The target is an AraC effector-binding domain-containing protein from Paenibacillus, possibly just one domain of it. The binding site spans several strands, their neighbouring loops and a short helical stretch. All structures and binding effects described here are computed, and none is measured.

Target sequence: MTIENQVQIIDLPEMHFVGLYLTSPFKDHDPVRVEEMKREFNNRKGEIEHVIHPERYYCPSYSSEVLFTYLICMEVESLSNIPKGMIGFTIPPHRYAKVKSKEDPYQCIHDHLNRNGLHNDRRALALEIYPIDHPVWPDEAEVYIPLSEGQPEKGE

The starting design is a 70-residue minibinder: MRKVTFDDKVFEGNSNYYVDNEEFIDELIEELKEYGKDLEKYLTLFLMLVAVLGMSEEEAYEEVIKFIKQ

Here is the predicted structure of the unmutated complex.
Amino acid sequence: MTIENQVQIIDLPEMHFVGLYLTSPFKDHDPVRVEEMKREFNNRKGEIEHVIHPERYYCPSYSSEVLFTYLICMEVESLSNIPKGMIGFTIPPHRYAKVKSKEDPYQCIHDHLNRNGLHNDRRALALEIYPIDHPVWPDEAEVYIPLSEGQPEKGE
Amino acid sequence: MRKVTFDDKVFEGNSNYYVDNEEFIDELIEELKEYGKDLEKYLTLFLMLVAVLGMSEEEAYEEVIKFIKQ
Repeated sequence: MTIENQVQIIDLPEMHFVGLYLTSPFKDHDPVRVEEMKREFNNRKGEIEHVIHPERYYCPSYSSEVLFTYLICMEVESLSNIPKGMIGFTIPPHRYAKVKSKEDPYQCIHDHLNRNGLHNDRRALALEIYPIDHPVWPDEAEVYIPLSEGQPEKGE
Repeated sequence: MRKVTFDDKVFEGNSNYYVDNEEFIDELIEELKEYGKDLEKYLTLFLMLVAVLGMSEEEAYEEVIKFIKQ
């Protein structure tokens, strides 16, 4: 259960995802293409087999200053029979800082990490989870920032 | 085990790797621009090989080039 503006530390198990992707240089970013991809996802998500949570979707993200990335996926039990034009992938178990915030989820997490000497694991994917019906950023998003497993050298 | 399935190919790896080398990425974009609309497909593969499978930037580049030439 996520309490508004309250950061929680949680461990998630190994997860498998199947979905659509868009990666482009930031200078070539086109919001129309993102909207087209969301429409394609809504039209095609029924093709994805072995969906675990049909009531929500995931946007895994990778931080880059040069590349715009957008992934929109369903969590699945296994990576079999990937639909044409979709990507399938597995991420390992990992610890996250999780928040739901109508104001600023990333700032909430950032402040919490700094106060507690925790660190974003920039080598792992962040996650945004939305309800399948009426997804609204940030109000309806649960944001997960992966944490480093090592000891922090400052801010402990 | 980490896996990426992309265009009916399966890639496997063991660890995460962070890509923050903007110069490398800029050069990769310039090199791959000649592939037109497939640029974004190949950048996606590159990113997943690095971020999910933990390949180095150089290893991921070589895998992308092999994928293109198949």

The binder's first strand pairs with the target's backbone at Gly88 and Thr90. Its first helix lies against target Val66 and Leu67, and its second crosses target Thr23, Tyr62 and Phe89. Each round makes substitutions in the best design so far and is compared with it.

Round 1 makes D26P+L47M. Asp26, in the first helix, only grazes target Val66, while Leu47, in the second, packs against target Tyr62 and Thr69. The variant is superior by the score, and both substitutions are carried forward. Met47 keeps the Tyr62 contact, and Pro26 has no steady partner. Flexible methionine may fit the aromatic surface better, or proline may steady the start of its helix, but their contributions cannot be separated.

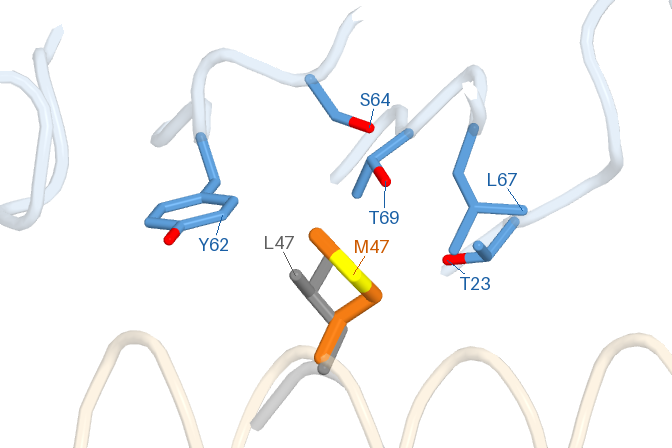
L47M near target Tyr62 and Thr69, with the old side chain gray, the new one orange and target residues blue. Only one of the repeated predictions is pictured each time, with dashes for its possible hydrogen bonds; the description keeps to bonds found in a majority of the models.

Round 2 tries K3E+F6A in the first strand. Lys3 touches target Leu79 and shares a backbone hydrogen bond with Thr90, and Phe6 rests on target Tyr21 and Ile87. By the score, this design is inferior. The binder adopts a different pose in which neither new residue holds a contact. Losing the phenyl ring plausibly removes a hydrophobic anchor, though the charge reversal may also matter.

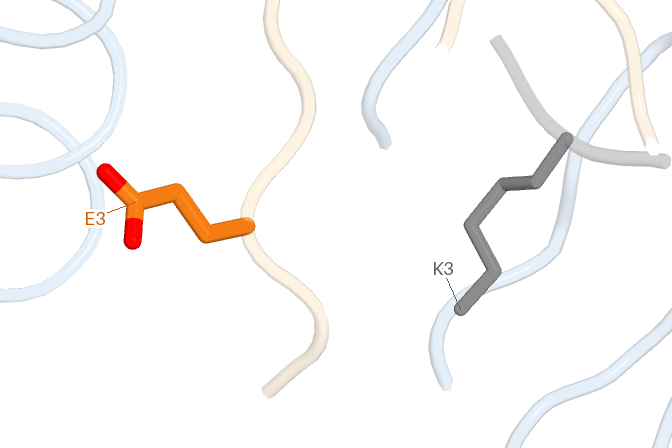
K3E, with the old binder laid onto the new pose and no target residue near enough to draw.

Round 3 tests V4D+E40Y. Val4, in the strand, packs against target Ile87. Glu40, in the second helix, lies on target Thr23 and Ser24 and forms a salt bridge with Arg33. The result is far inferior by the score. No reliable pose emerges, so new contacts cannot be read. A charge facing isoleucine and a bulky ring replacing the salt bridge are both possible causes.

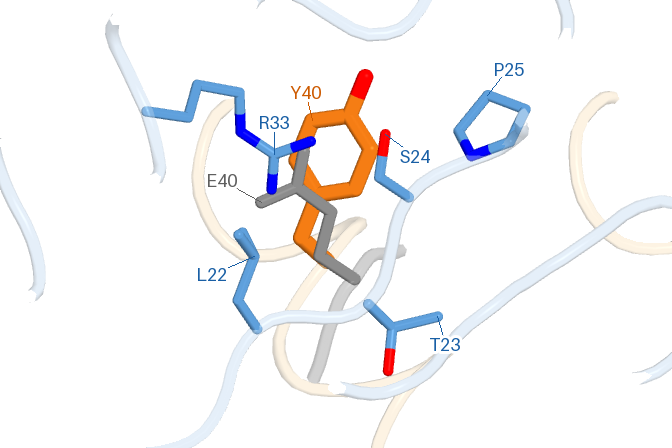
E40Y with target Thr23, Ser24, Pro25 and Arg33.

Round 4 introduces D20S+E40M. Loop residue Asp20 brushes target Arg123, and Glu40 touches target Thr23, Ser24 and Arg33. The score is essentially unchanged, and the pair is not kept. Ser20 makes no steady contact, while Met40 packs on target Thr23 and Pro25. The salt bridge thus appears dispensable if a long, flexible side chain supplies packing instead.

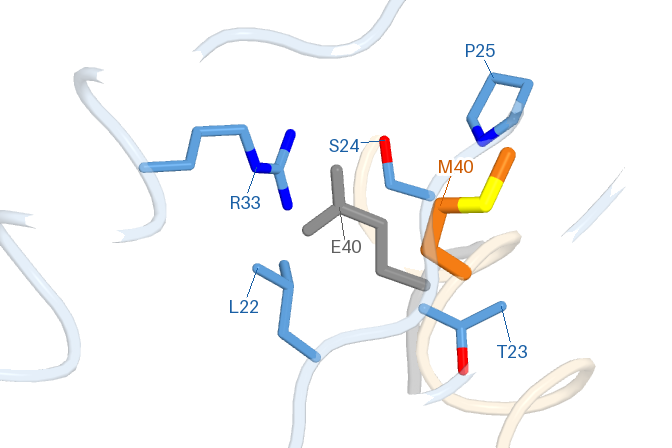
E40M beside target Thr23, Pro25 and Arg33.

Round 5 makes M1L+E22Y. The backbone of Met1 hydrogen-bonds to target Glu14, whereas Glu22, in the first helix, has no steady partner at this stage. The score rates the variant inferior. Leu1 loses the hydrogen bond, and Tyr22 packs on target Ser64. Several other contacts rearrange, leaving the cause unclear, although a large ring may suit this polar loop poorly.

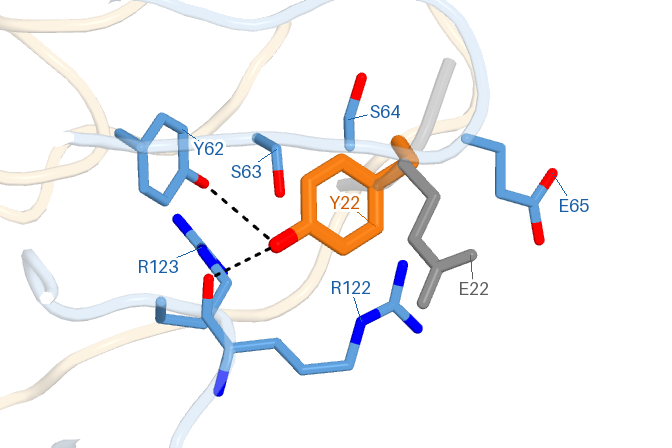
E22Y near target Ser63, Ser64 and Glu65.

Round 6 tries T5I+N21Y. Thr5 packs against target Ile82 and Gly88 and pairs with the Gly88 backbone, while loop residue Asn21 only skims target Arg123. This design is superior by the score and becomes the best design so far. Ile5 preserves the strand pairing and reaches target Leu79 as well as Ile82, a hydrophobic setting that should suit it better than threonine. The binder's new Tyr21 hydrogen-bonds to the backbone of target Ser63, and its neighbour Glu22 now bonds to the same target loop. Either substitution, or both, could account for the gain.

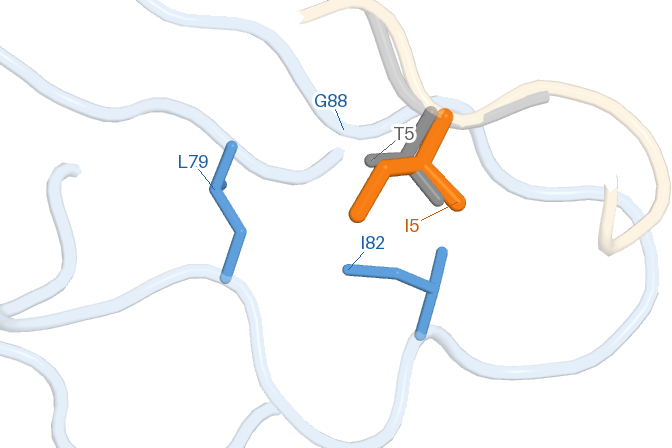
T5I with target Leu79, Ile82 and Gly88.

Round 7 tests K3R+E22D. Lys3 pairs with target Thr90 through its backbone, and Glu22 hydrogen-bonds to target Ser64 and the backbone of Glu65 and Val66. The variant is about level by the score and is set aside. Arg3 maintains the pairing. Asp22 retains the bonds to Ser64 and Glu65, suggesting that a shorter carboxylate can serve, even close to the negative charge of Glu65.

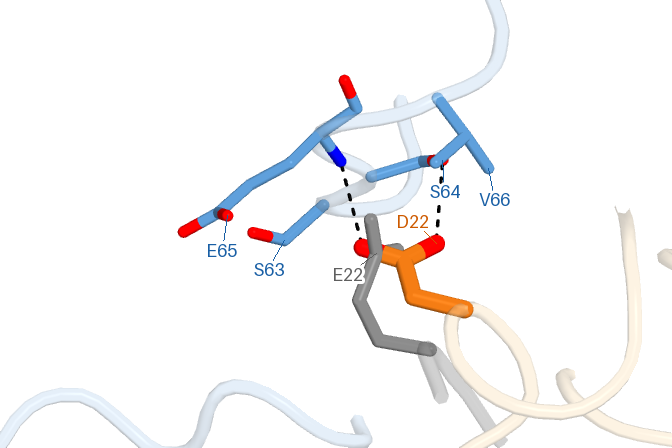
E22D against target Ser64, Glu65 and Val66.

Round 8 introduces Y17I+M48F. Loop residue Tyr17 has marginal contact with target Arg123, and Met48, in the second helix, sits among target Tyr62, Ile87 and Phe89. The score hardly moves, so neither substitution is retained. Ile17 has no steady partner, while Phe48 keeps all of methionine's contacts and adds target Leu71. This hydrophobic patch seems to have room for a ring without clearly rewarding it.

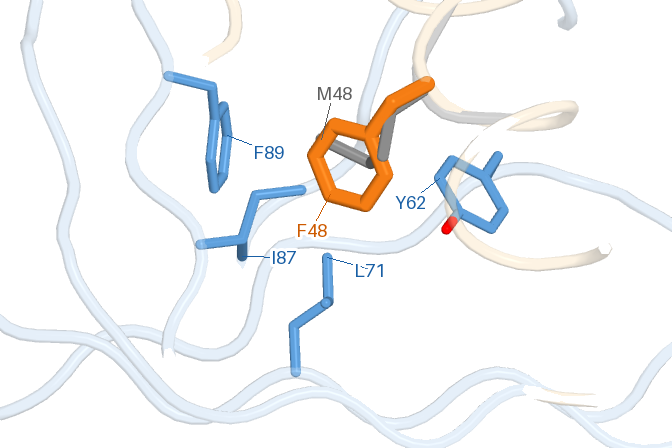
M48F among target Tyr62, Leu71, Ile87 and Phe89.

Round 9 makes P26F+E40G. Pro26 grazes target Val66. Glu40 packs on target Thr23 and Ser24, pairs with Arg33 and lies near the like-charged Asp28. The outcome is inferior by the score. Phe26 gains contact with Val66, but Gly40 scarcely reaches Thr23, and binder Tyr21 loses its hydrogen bond. Glycine offers neither packing nor charge and tends to weaken helices, which may outweigh the added contact.

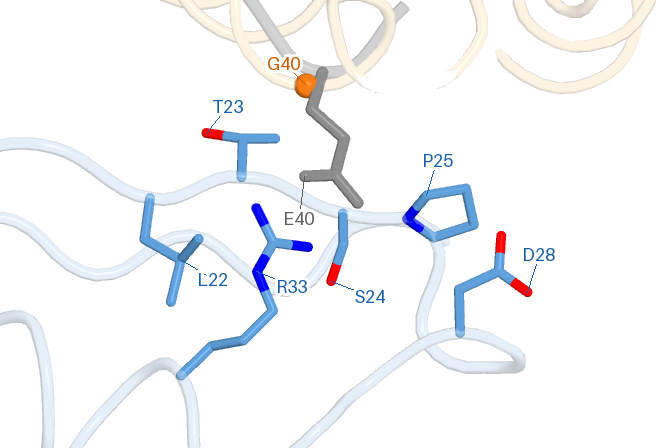
E40G near target Thr23, Ser24, Asp28 and Arg33.

Round 10 tries E40Q+L43V in the second helix. Glu40 engages target Thr23, Ser24 and Arg33, and Leu43 rests on target Pro25. By the score, the pair is inferior. Gln40 touches the target only lightly, Val43 packs on Thr23, and binder Ile29 also loses Pro25. Glutamine apparently gives up the salt bridge without the packing that methionine offered, while the shorter valine may loosen the same region.

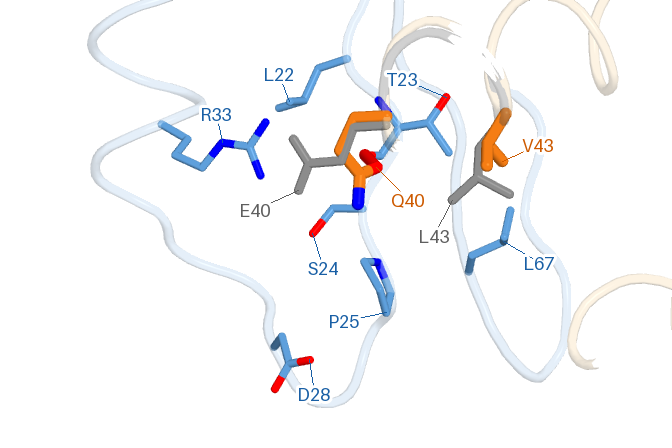
E40Q+L43V with target Thr23, Ser24, Pro25 and Arg33.

Round 11 tests R2K+K41A. Arg2, in the strand, packs against target Pro92, and Lys41, in the second helix, brushes target Tyr21. The design proves inferior by the score. Ala41 packs on that tyrosine, but Lys2 leaves Pro92, and contacts from binder Glu22, Glu40 and Leu43 thin out. Since position 2 keeps its charge, arginine's broad, flat end may be what suits the proline ring.

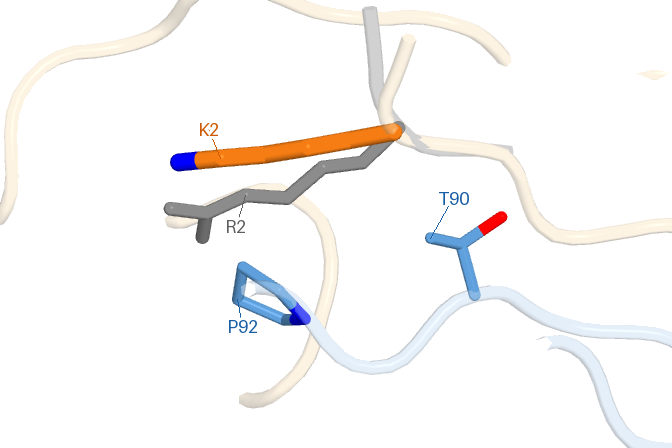
R2K beside target Thr90 and Pro92.

Round 12 introduces E22V+K41F. Glu22 hydrogen-bonds to the target loop from Ser64 to Val66, while Lys41 is in slight contact with target Tyr21. The score places this variant far below the best design so far. Val22 has no steady contact, and Phe41 reaches the tyrosine no better than lysine. Valine's side chain cannot accept hydrogen bonds, so losing that polar network is a likely contributor.

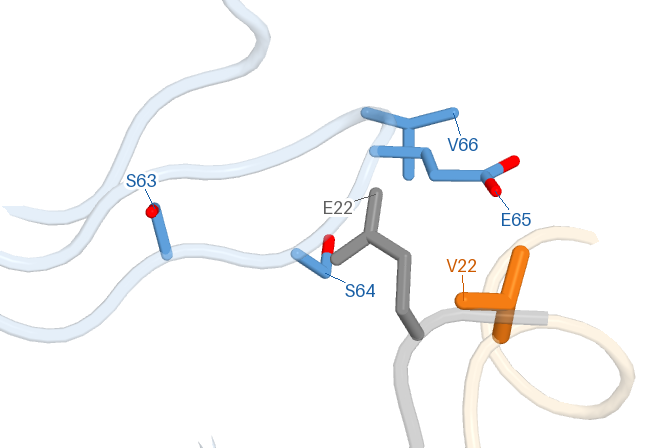
E22V facing target Ser64, Glu65 and Val66.

Round 13 makes Y17F+P26Y. Tyr17 and Pro26 only skim target Arg123 and Val66, respectively. The variant is far inferior by the score. Phe17 has no steady partner, and Tyr26 packs on Val66. These contacts do not explain the drop. Position 17 accepted isoleucine earlier, which hints that proline matters to the binder's own shape.

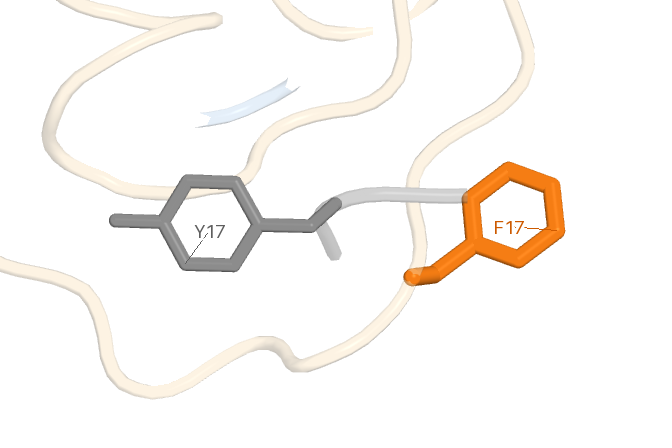
Y17F, with the old binder laid onto the new pose and no target residue within drawing range.

Round 14 tries E22N+I29L in the first helix. Glu22 bonds to target Ser64, Glu65 and Val66, and Ile29 packs against target Pro25 and Leu67. The score marks the result as inferior. Asn22 keeps the bonds to Ser64 and Glu65, much as aspartate did, but Leu29 loses both partners. The loss may reflect leucine's different branching, weaker bonds from a neutral amide, or both.

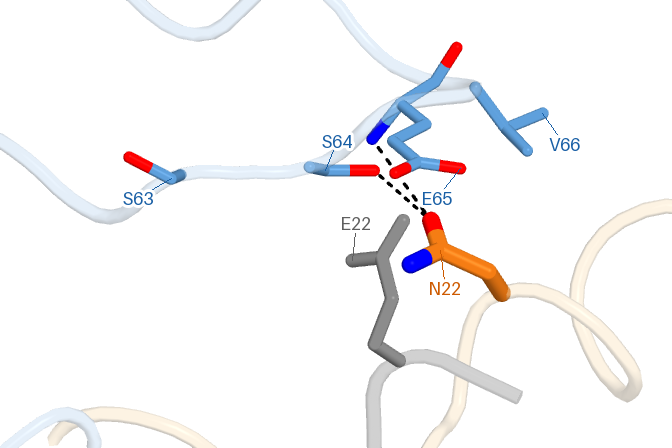
E22N with target Ser64, Glu65 and Val66.

Round 15 tests R2I+V4D. In the strand, Arg2 lies on target Pro92 and Val4 on target Ile87. This pair is far inferior by the score. The pose shifts, Asp4 makes no steady contact, and Ile2 merely grazes target Glu128. Binder Lys3 loses its backbone pairing, and Ile5 leaves its hydrophobic partners. Both designs containing V4D fare very poorly, consistent with a charge being unwelcome beside Ile87, though neither isolates it.

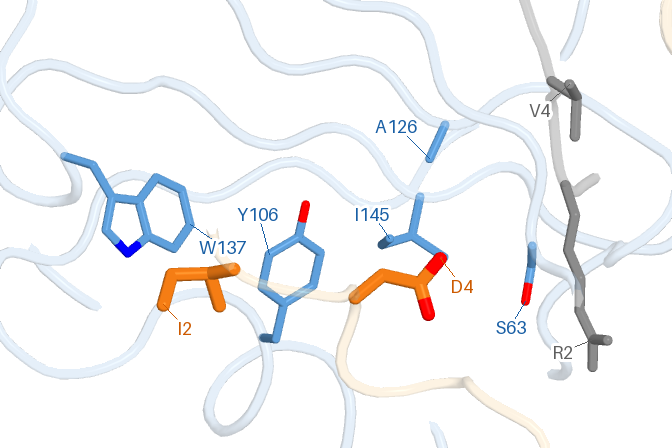
R2I+V4D, with the old binder laid onto the new pose, near target Ser63, Tyr106, Ala126, Trp137 and Ile145.

Round 16 introduces I5Y+F6Q, also in the strand. Ile5 packs against target Leu79 and Ile82 and pairs with Gly88, while Phe6 covers target Tyr21 and Ile87. By the score, the design is far inferior. Tyr5 preserves isoleucine's contacts, and Gln6 touches Ile87 and hydrogen-bonds to the target's tyrosine. That bond is probably a poor exchange for aromatic packing, although the bulk of Tyr5 may contribute.

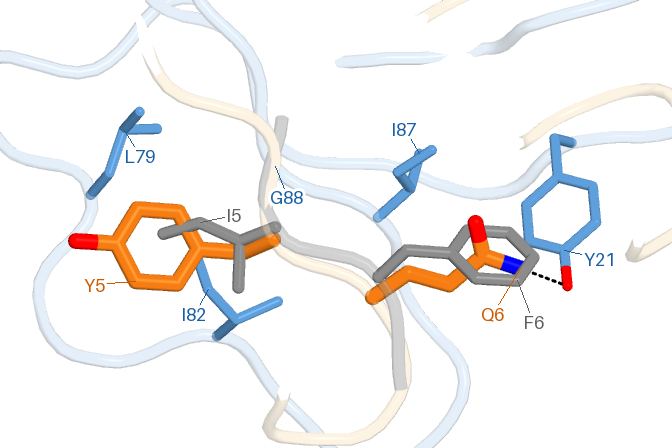
I5Y+F6Q with target Tyr21, Leu79, Ile82, Ile87 and Gly88.

Round 17 makes P26V+E40S. Pro26 brushes target Val66, and Glu40 contacts target Thr23, Ser24 and Arg33. The outcome is far inferior by the score. Val26 has no steady partner, and Ser40 bonds to the Thr23 backbone but loses the packing and salt bridge. Binder Tyr21 and Glu22 also lose their bonds to target Ser63 and Ser64. Serine is probably too short, and removing proline may unsettle the first helix.

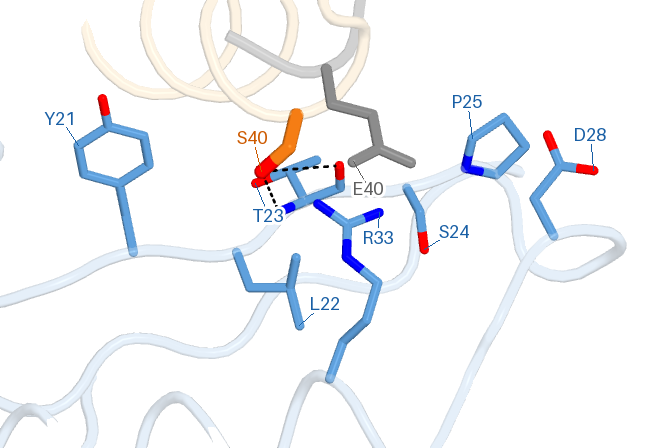
E40S near target Thr23, Ser24 and Arg33.

The best design overall comes from round 6 and carries T5I+N21Y+D26P+L47M. It is far superior to the start by the score, and its interface is predicted with confidence.

Final sequence: MRKVIFDDKVFEGNSNYYVDYEEFIPELIEELKEYGKDLEKYLTLFMMLVAVLGMSEEEAYEEVIKFIKQ

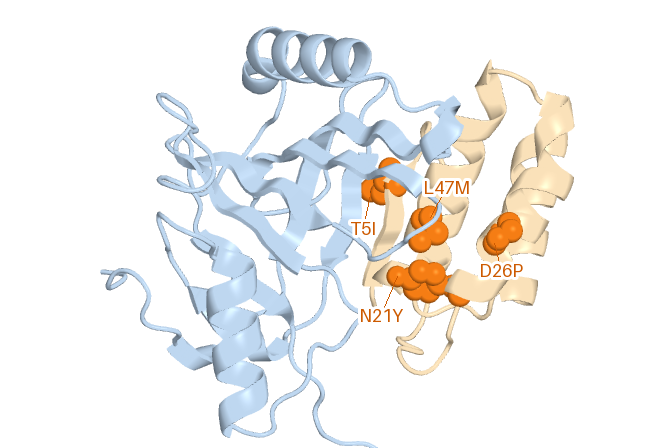
The final complex, with the target pale blue, the binder pale orange and side chains that differ from the start as orange spheres.

For this target, the predictions favor a binder strand paired with target Gly88 and Thr90. Its hydrophobic Val4, Ile5 and Phe6 cover target Ile87, Leu79, Ile82 and Tyr21, and its Arg2 rests on target Pro92. The target loop from Ser63 to Val66 suits hydrogen-bonding partners, namely tyrosine at binder position 21 and a carboxylate at 22. Binder Ile29 and Leu43 cover target Pro25, while Met47 and a large hydrophobic residue at 48 serve the patch around target Tyr62 and Phe89. Binder position 40 favors glutamate reaching target Arg33, with methionine a possible alternative, and position 26 fares best as proline despite scant contact.

The predictions disfavor a charge at binder position 4, a small or polar residue at 6, a nonpolar one at 22 and a very short one at 40. Because every round changes two residues together, these preferences remain inferences about predicted binding.